# Fitting a minibinder to a Paenibacillus protein

A phenylalanine, one of a cluster of aromatic side chains, is the landmark of this site on an RNA polymerase alpha subunit C-terminal domain-containing protein from Paenibacillus.

Target sequence: MNQNVSLKFLFPVPKVFYSFPIHFLRIASSNTSNKGISRILNSLLENEYMTIDDVVNSTMKELTQNRNFGKKGLLILLNLLETISHKPELILETKTLEQGLRDEIELIIQEPLIKEQLLELGINI

The starting minibinder, 70 residues with three helices: SSEEVREAVLAVKVAIAMYAYGRIAREEGKATKEDEFFYRFGFRAIRKEIRELKNFSPEDRQEFIRLLRQ

Folding the sequences together gives this model.
Amino acid sequence: MNQNVSLKFLFPVPKVFYSFPIHFLRIASSNTSNKGISRILNSLLENEYMTIDDVVNSTMKELTQNRNFGKKGLLILLNLLETISHKPELILETKTLEQGLRDEIELIIQEPLIKEQLLELGINI
Amino acid sequence: SSEEVREAVLAVKVAIAMYAYGRIAREEGKATKEDEFFYRFGFRAIRKEIRELKNFSPEDRQEFIRLLRQ
Repeated sequence: MNQNVSLKFLFPVPKVFYSFPIHFLRIASSNTSNKGISRILNSLLENEYMTIDDVVNSTMKELTQNRNFGKKGLLILLNLLETISHKPELILETKTLEQGLRDEIELIIQEPLIKEQLLELGINI
Repeated sequence: SSEEVREAVLAVKVAIAMYAYGRIAREEGKATKEDEFFYRFGFRAIRKEIRELKNFSPEDRQEFIRLLRQ
């Protein structure tokens, strides 16, 4: 695999995710108990990779040159990126949301600041 | 367009999921630094995506909320 190619060409992540923080990658894992994921997220933050955009515009070579980010961390990252690229809807079906995304949606649209925004836009709830 | 509305719905759903992850971790008293990011960024992302709806027609805004609550 070419380690000098930008990850966006290897993992066509939906553009809607680019501005999201890298912590988003945690919910792409079907196995939620993984200290390895927490470690790579902390390492990425320490090396100023704040968003998905920052990560996918990087290369494998650049990532492994960072402090505390080796080949094991790279493999975990690549698997998460593959999941987001091919099955982005799986994120919405994670175990953390087993209580139903619908319930969370109804809660958030009743939040005063959110409800006010929607009403200002002419959206009736 | 209907494609733009569906993309907005997806973006807001993802932001809500991020917020919910962080909120649940906080309520359980075990929030890590990344969970705090999810909580704060999730809420800000929800507000940002809703703000972007100003660029949609009134019809598309109503379709947005219909699809979101579907």

All structures here are computer models, and every effect on binding is predicted from them rather than measured. Each mutant is made from the best design so far and compared with it. Substitutions are always in the binder.

## 1. M18L+L53M

M18 in helix 1 rests on target F20, P21 and F24, and L53 in helix 2 on target L121. What does M18L+L53M do?

Result: Computed binding holds level, and the starting design stays. L18 trades target P21 for I27, M53 only grazes the target, and binder A11 reaches target V16. Gains and losses may cancel.

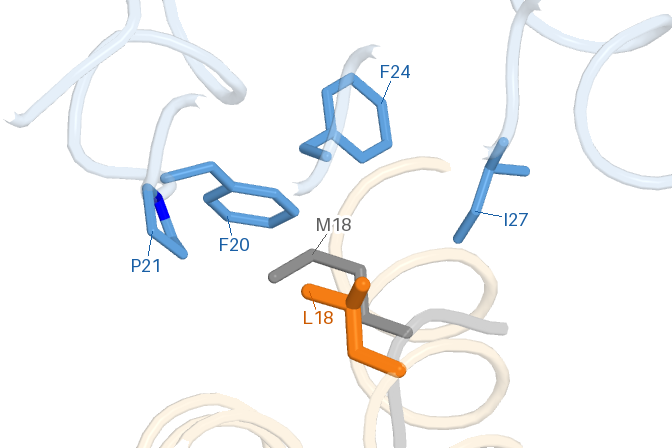
M18L beside target F20, P21, F24 and I27, with the old side chain gray, the new one orange and target residues blue. Throughout, dashed lines are the polar contacts of just the one model drawn; the discussion ignores those that don't recur across predictions.

## 2. I24K

I24 in helix 1 only brushes target T96. Does the charge of I24K matter?

Result: The prediction hardly moves, and isoleucine stays. Lysine merely skims target E104, apparently forming no useful charge pair.

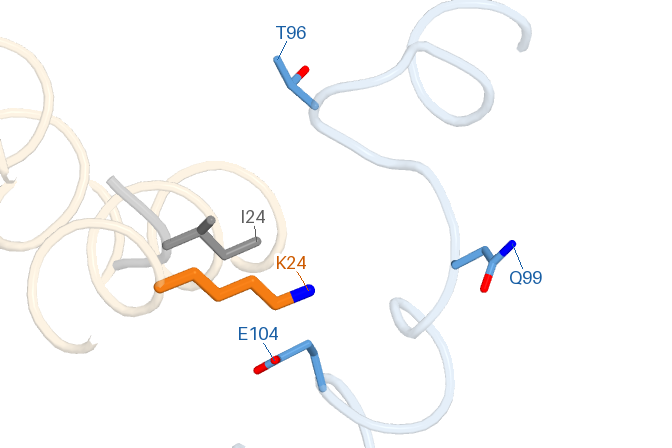
I24K near target T96, Q99 and E104.

## 3. F38M

F38 in helix 2 lies against target H23 and F24. How does the more flexible F38M fare?

Result: It ties in silico and is set aside. Methionine meets target I27 instead, plausibly an even exchange of nonpolar contact.

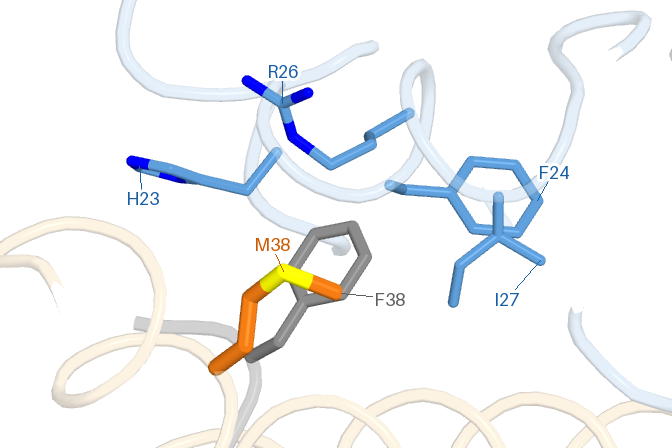
F38M with target H23, F24, R26 and I27.

## 4. V14G

V14 in helix 1 presses on target F17, F20 and F24. What happens when V14G removes its side chain?

Result: Computed binding goes up sharply, and V14G is carried forward. Glycine scarcely meets the rings, but binder L10 and A11 gain target P14 and V16, while binder K13 trades target L92 for a salt bridge to E93. Removing bulk probably lets the helix settle better.

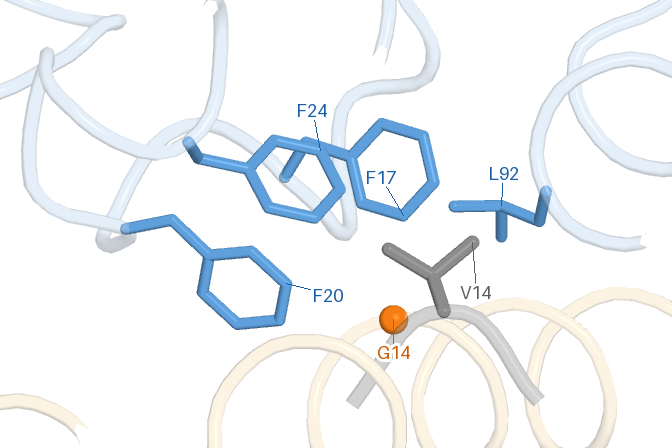
V14G facing target F17, F20, F24 and L92.

## 5. I16L+F38M

I16 in helix 1 contacts target L101, E104, I105 and I108, while binder F38 now touches target P21 and H23. What comes of I16L+F38M?

Result: The pair comes out ahead in the prediction, and both join V14G. L16 keeps the same partners, M38 touches target H23 and I27, and binder E7 gains target V16, though K13 loses its salt bridge. Leucine's shape may fit better, but F38M was tested alone only before V14G, so the credit cannot be assigned.

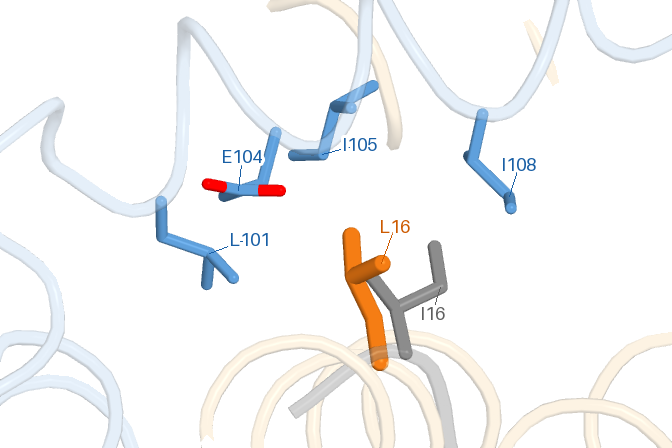
I16L among target L101, E104, I105 and I108.

## 6. I50A+K54I

In helix 2, I50 sits on target I114, Q117 and L118, and K54 grazes target L121. Where does I50A+K54I lead?

Result: It underperforms badly in silico and is dropped. A50 hardly reaches the target, I54 finds no stable partner, and the binder shifts. The likeliest cause is lost hydrophobic filling at position 50.

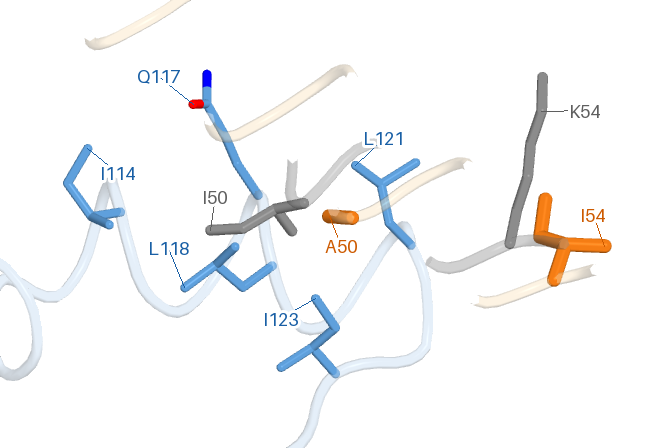
I50A+K54I with target I114, Q117, L118, L121 and I123.

## 7. Y19V+E34R

Y19 in helix 1 leans on target I108. E34 in helix 2 touches target H23 and forms a salt bridge with target R26. How does Y19V+E34R compare?

Result: Computed binding goes down steeply, so neither is kept. V19 loses steady contact, and R34 retains target H23 but exchanges the bridge for a hydrogen bond to target N42. Lost packing and a like charge near R26 could both contribute.

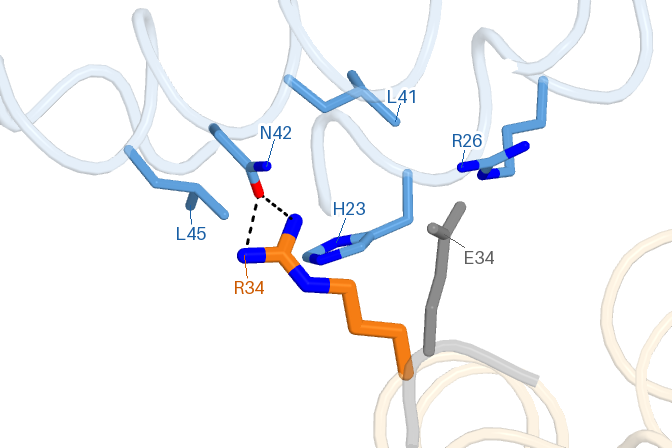
E34R near target H23, R26 and N42.

## 8. I46L+R69E

I46 in helix 2 touches target I108. R69 in helix 3 pairs with target E106 and lies along target I109. What follows from I46L+R69E?

Result: The mutant falls far behind in the prediction and is discarded. L46 moves to target I114, and E69 only brushes target I125. Replacing a salt bridge with likely repulsion is a plausible cause, though I46L may share the blame.

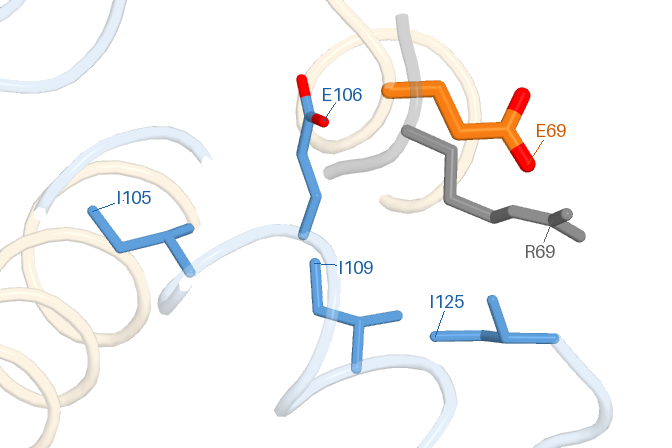
R69E with target E106, I109 and I125.

## 9. Y21H+R61K

Y21 in helix 1 contacts target R26, I27 and T96. R61 in helix 3 rests on target L121 and I123, hydrogen-bonding to the L121 backbone. What does Y21H+R61K change?

Result: Computed binding is about the same, and neither is adopted. H21 keeps only target I27, while K61 reproduces arginine's contacts. The tyrosine's extra reach seems dispensable.

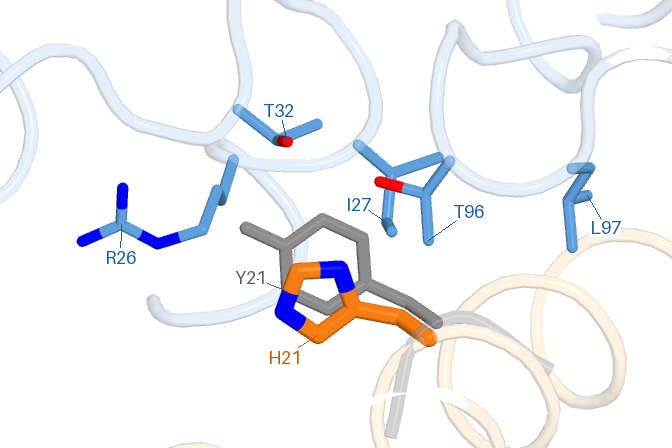
Y21H beside target R26, I27 and T96.

## 10. G14I

Binder G14 lightly touches target F17, F20, F24 and L92. What if G14I offers them a hydrophobic side chain?

Result: The predicted loss is large, and glycine stays. Isoleucine contacts those residues, but binder E7, L10 and K13 lose target V16, P14 and L101, respectively. As with valine, branched bulk here probably props the helix away from other partners.

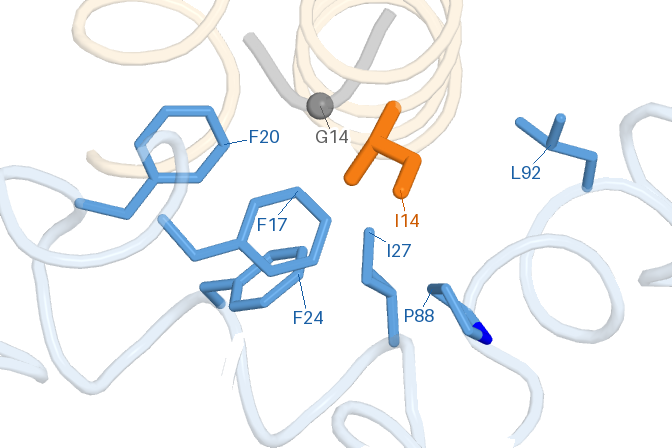
G14I facing target F17, F20, F24 and L92.

## 11. L10A+R23A

In helix 1, L10 nestles among target P14, V16, F17 and P88, and R23 forms a salt bridge with target E104. How does L10A+R23A fare?

Result: It comes out behind in the prediction and is not kept. A10 just skims target V16 and F17, A23 has no lasting contact, and binder A11 loses target V16. Lost leucine packing may be responsible, but the pair does not separate this from the lost bridge.

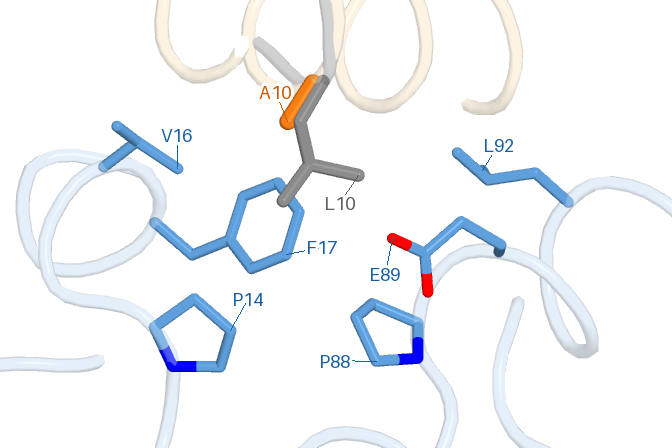
L10A among target P14, V16, F17 and P88.

## 12. R61A

Binder R61 hydrogen-bonds to the backbone of target L121 and also touches target I123. What does trimming it with R61A do?

Result: Computed binding barely changes, and arginine stays. Alanine keeps only target I123, while binder L10 and K13 gain target E89 and E93. The hydrogen bond appears nonessential, or those gains offset it.

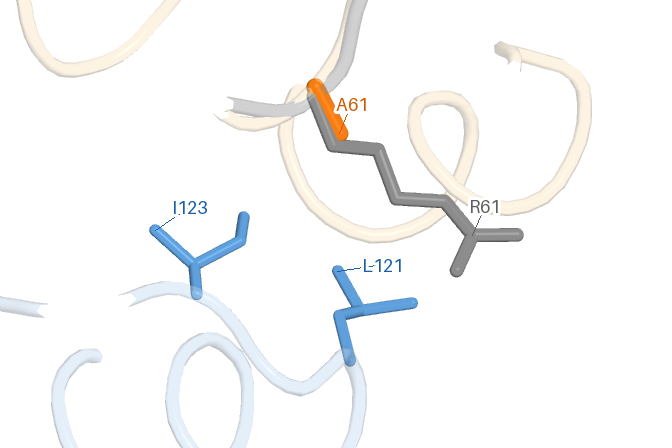
R61A beside target L121 and I123.

## 13. M38L+I50Q

In helix 2, M38 touches target H23 and I27, and I50 meets target I114, Q117 and L118. What is the effect of M38L+I50Q?

Result: This mutant underperforms severely in silico and is dropped. The model cannot place it reliably, so contacts offer no explanation. Polar glutamine may suit the hydrophobic patch poorly, though M38L cannot be cleared.

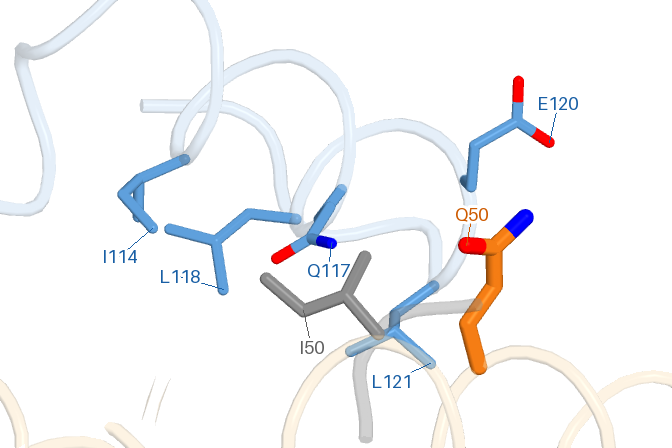
I50Q with target I114, Q117 and L118.

## 14. R23L

Binder R23 pairs its charge with target E104. How does the uncharged R23L compare?

Result: The prediction is a draw, so arginine remains. Leucine only grazes target E104, suggesting that the salt bridge adds little and that L10A mattered more in mutant 11.

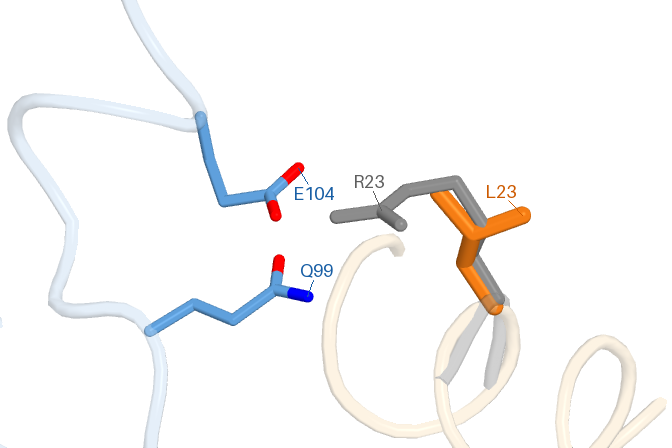
R23L near target Q99 and E104.

## 15. R47K+Q62T

R47 in helix 2 lies across target L113, I114 and Q117, hydrogen-bonding to the last. Q62 in helix 3 bonds to the backbone of target N124. What comes of R47K+Q62T?

Result: Computed binding stays level, and neither is retained. K47 keeps its packing and backbone hydrogen bond with target Q117, while T62 disengages. Gains elsewhere, including binder A20 on target L97, may compensate.

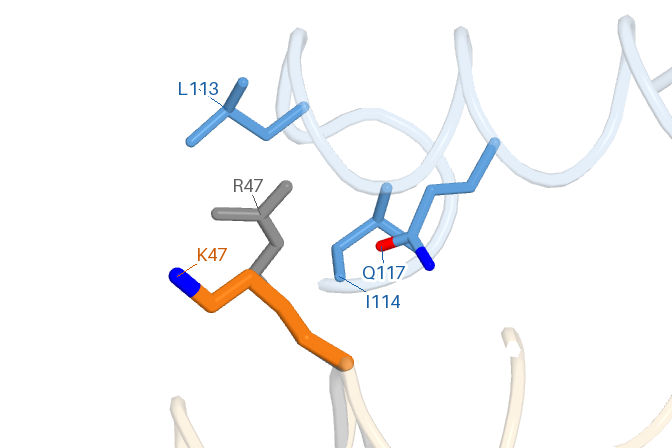
R47K alongside target L113, I114 and Q117.

## 16. R23Y

Binder R23 still bridges to target E104. What happens when R23Y puts a ring there?

Result: Computed binding goes down, and the substitution is rejected. Tyrosine finds no steady partner, and binder A20 loses target E104. Since leucine is tolerated, the ring's fit is a likelier cause than the missing charge.

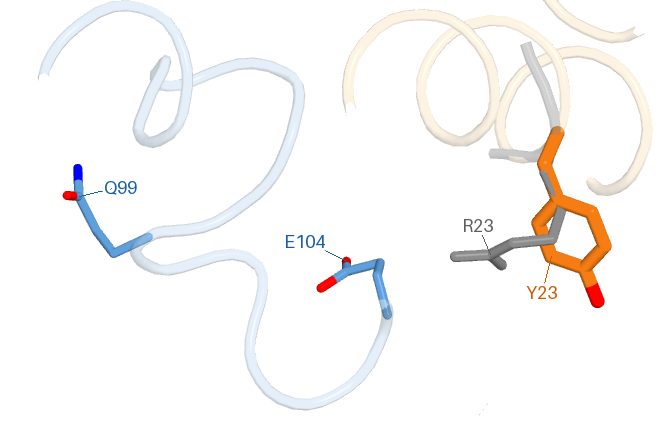
R23Y near target Q99 and E104.

## 17. I65V+L68R

In helix 3, I65 rests on target I123 and L68 on target I105. Where does I65V+L68R land?

Result: It comes out far behind in the prediction and is discarded. V65 keeps its partner, R68 moves to target I109, and binder K13 and L16 lose target L101. A charge among nonpolar residues may unseat the binder, although L68R is not tested alone.

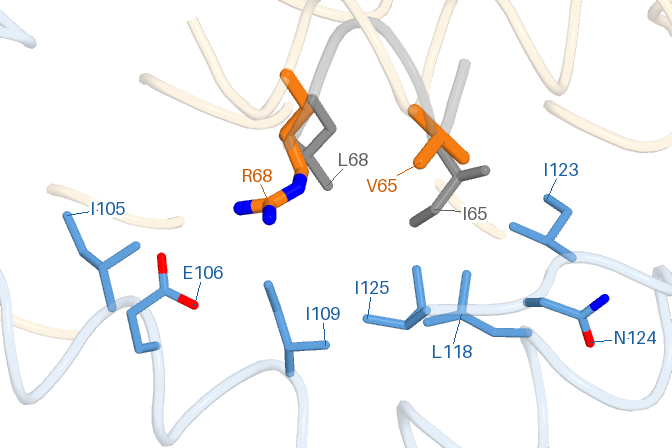
I65V+L68R with target I105, I109 and I123.

## 18. R61Y

Binder R61 lies against target L121 and I123. What does the aromatic R61Y bring?

Result: Computed binding goes down markedly, so arginine stays. Tyrosine adds target L118 but drops the hydrogen bond, and binder K13, Y19 and A20 lose target L101, I108 and E104, respectively. Alanine also lacks that bond without penalty, so the rigid ring probably disturbs the wider fit.

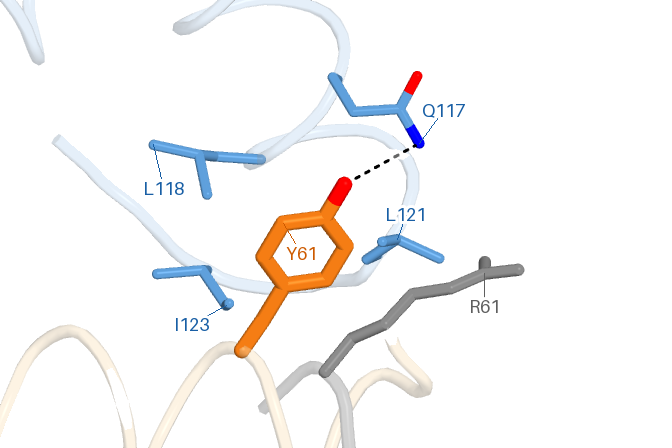
R61Y beside target L118, L121 and I123.

## What the target wants

The best design overall is V14G+I16L+F38M, far ahead of the start in predicted binding and with a confidently modelled interface.

Its sequence: SSEEVREAVLAVKGALAMYAYGRIAREEGKATKEDEFMYRFGFRAIRKEIRELKNFSPEDRQEFIRLLRQ

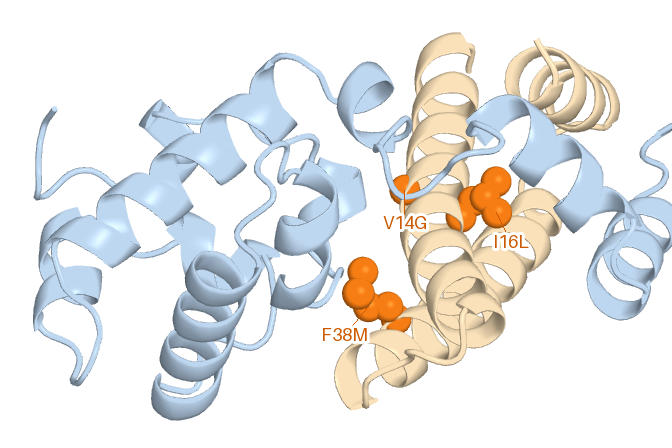
The final complex, with the target pale blue, the binder pale orange and side chains that differ from the start as orange spheres.

The predictions favor a broad hydrophobic face. In the binder, that means leucine at 10 against target P14, V16 and F17, leucine at 16 against target L101, I105 and I108, isoleucine at 50 against target I114 and L118, and leucine at 68 against target I105. They also favor keeping binder Y19 and I46 on target I108, M38 by target H23 and I27, an acid at 34 opposite target R26, and a base at 69 opposite target E106. These preferences are inferred mostly from paired substitutions.

The clearest predicted preference is for glycine at binder position 14, facing the target's phenylalanines. Binder positions 23 and 61 can give up their polar bonds at little computed cost. The things to avoid are branched bulk at 14, tyrosine at 23 or 61 and, probably, reversed charges at 34 or 69, small or polar residues at 50, and a charge at 68.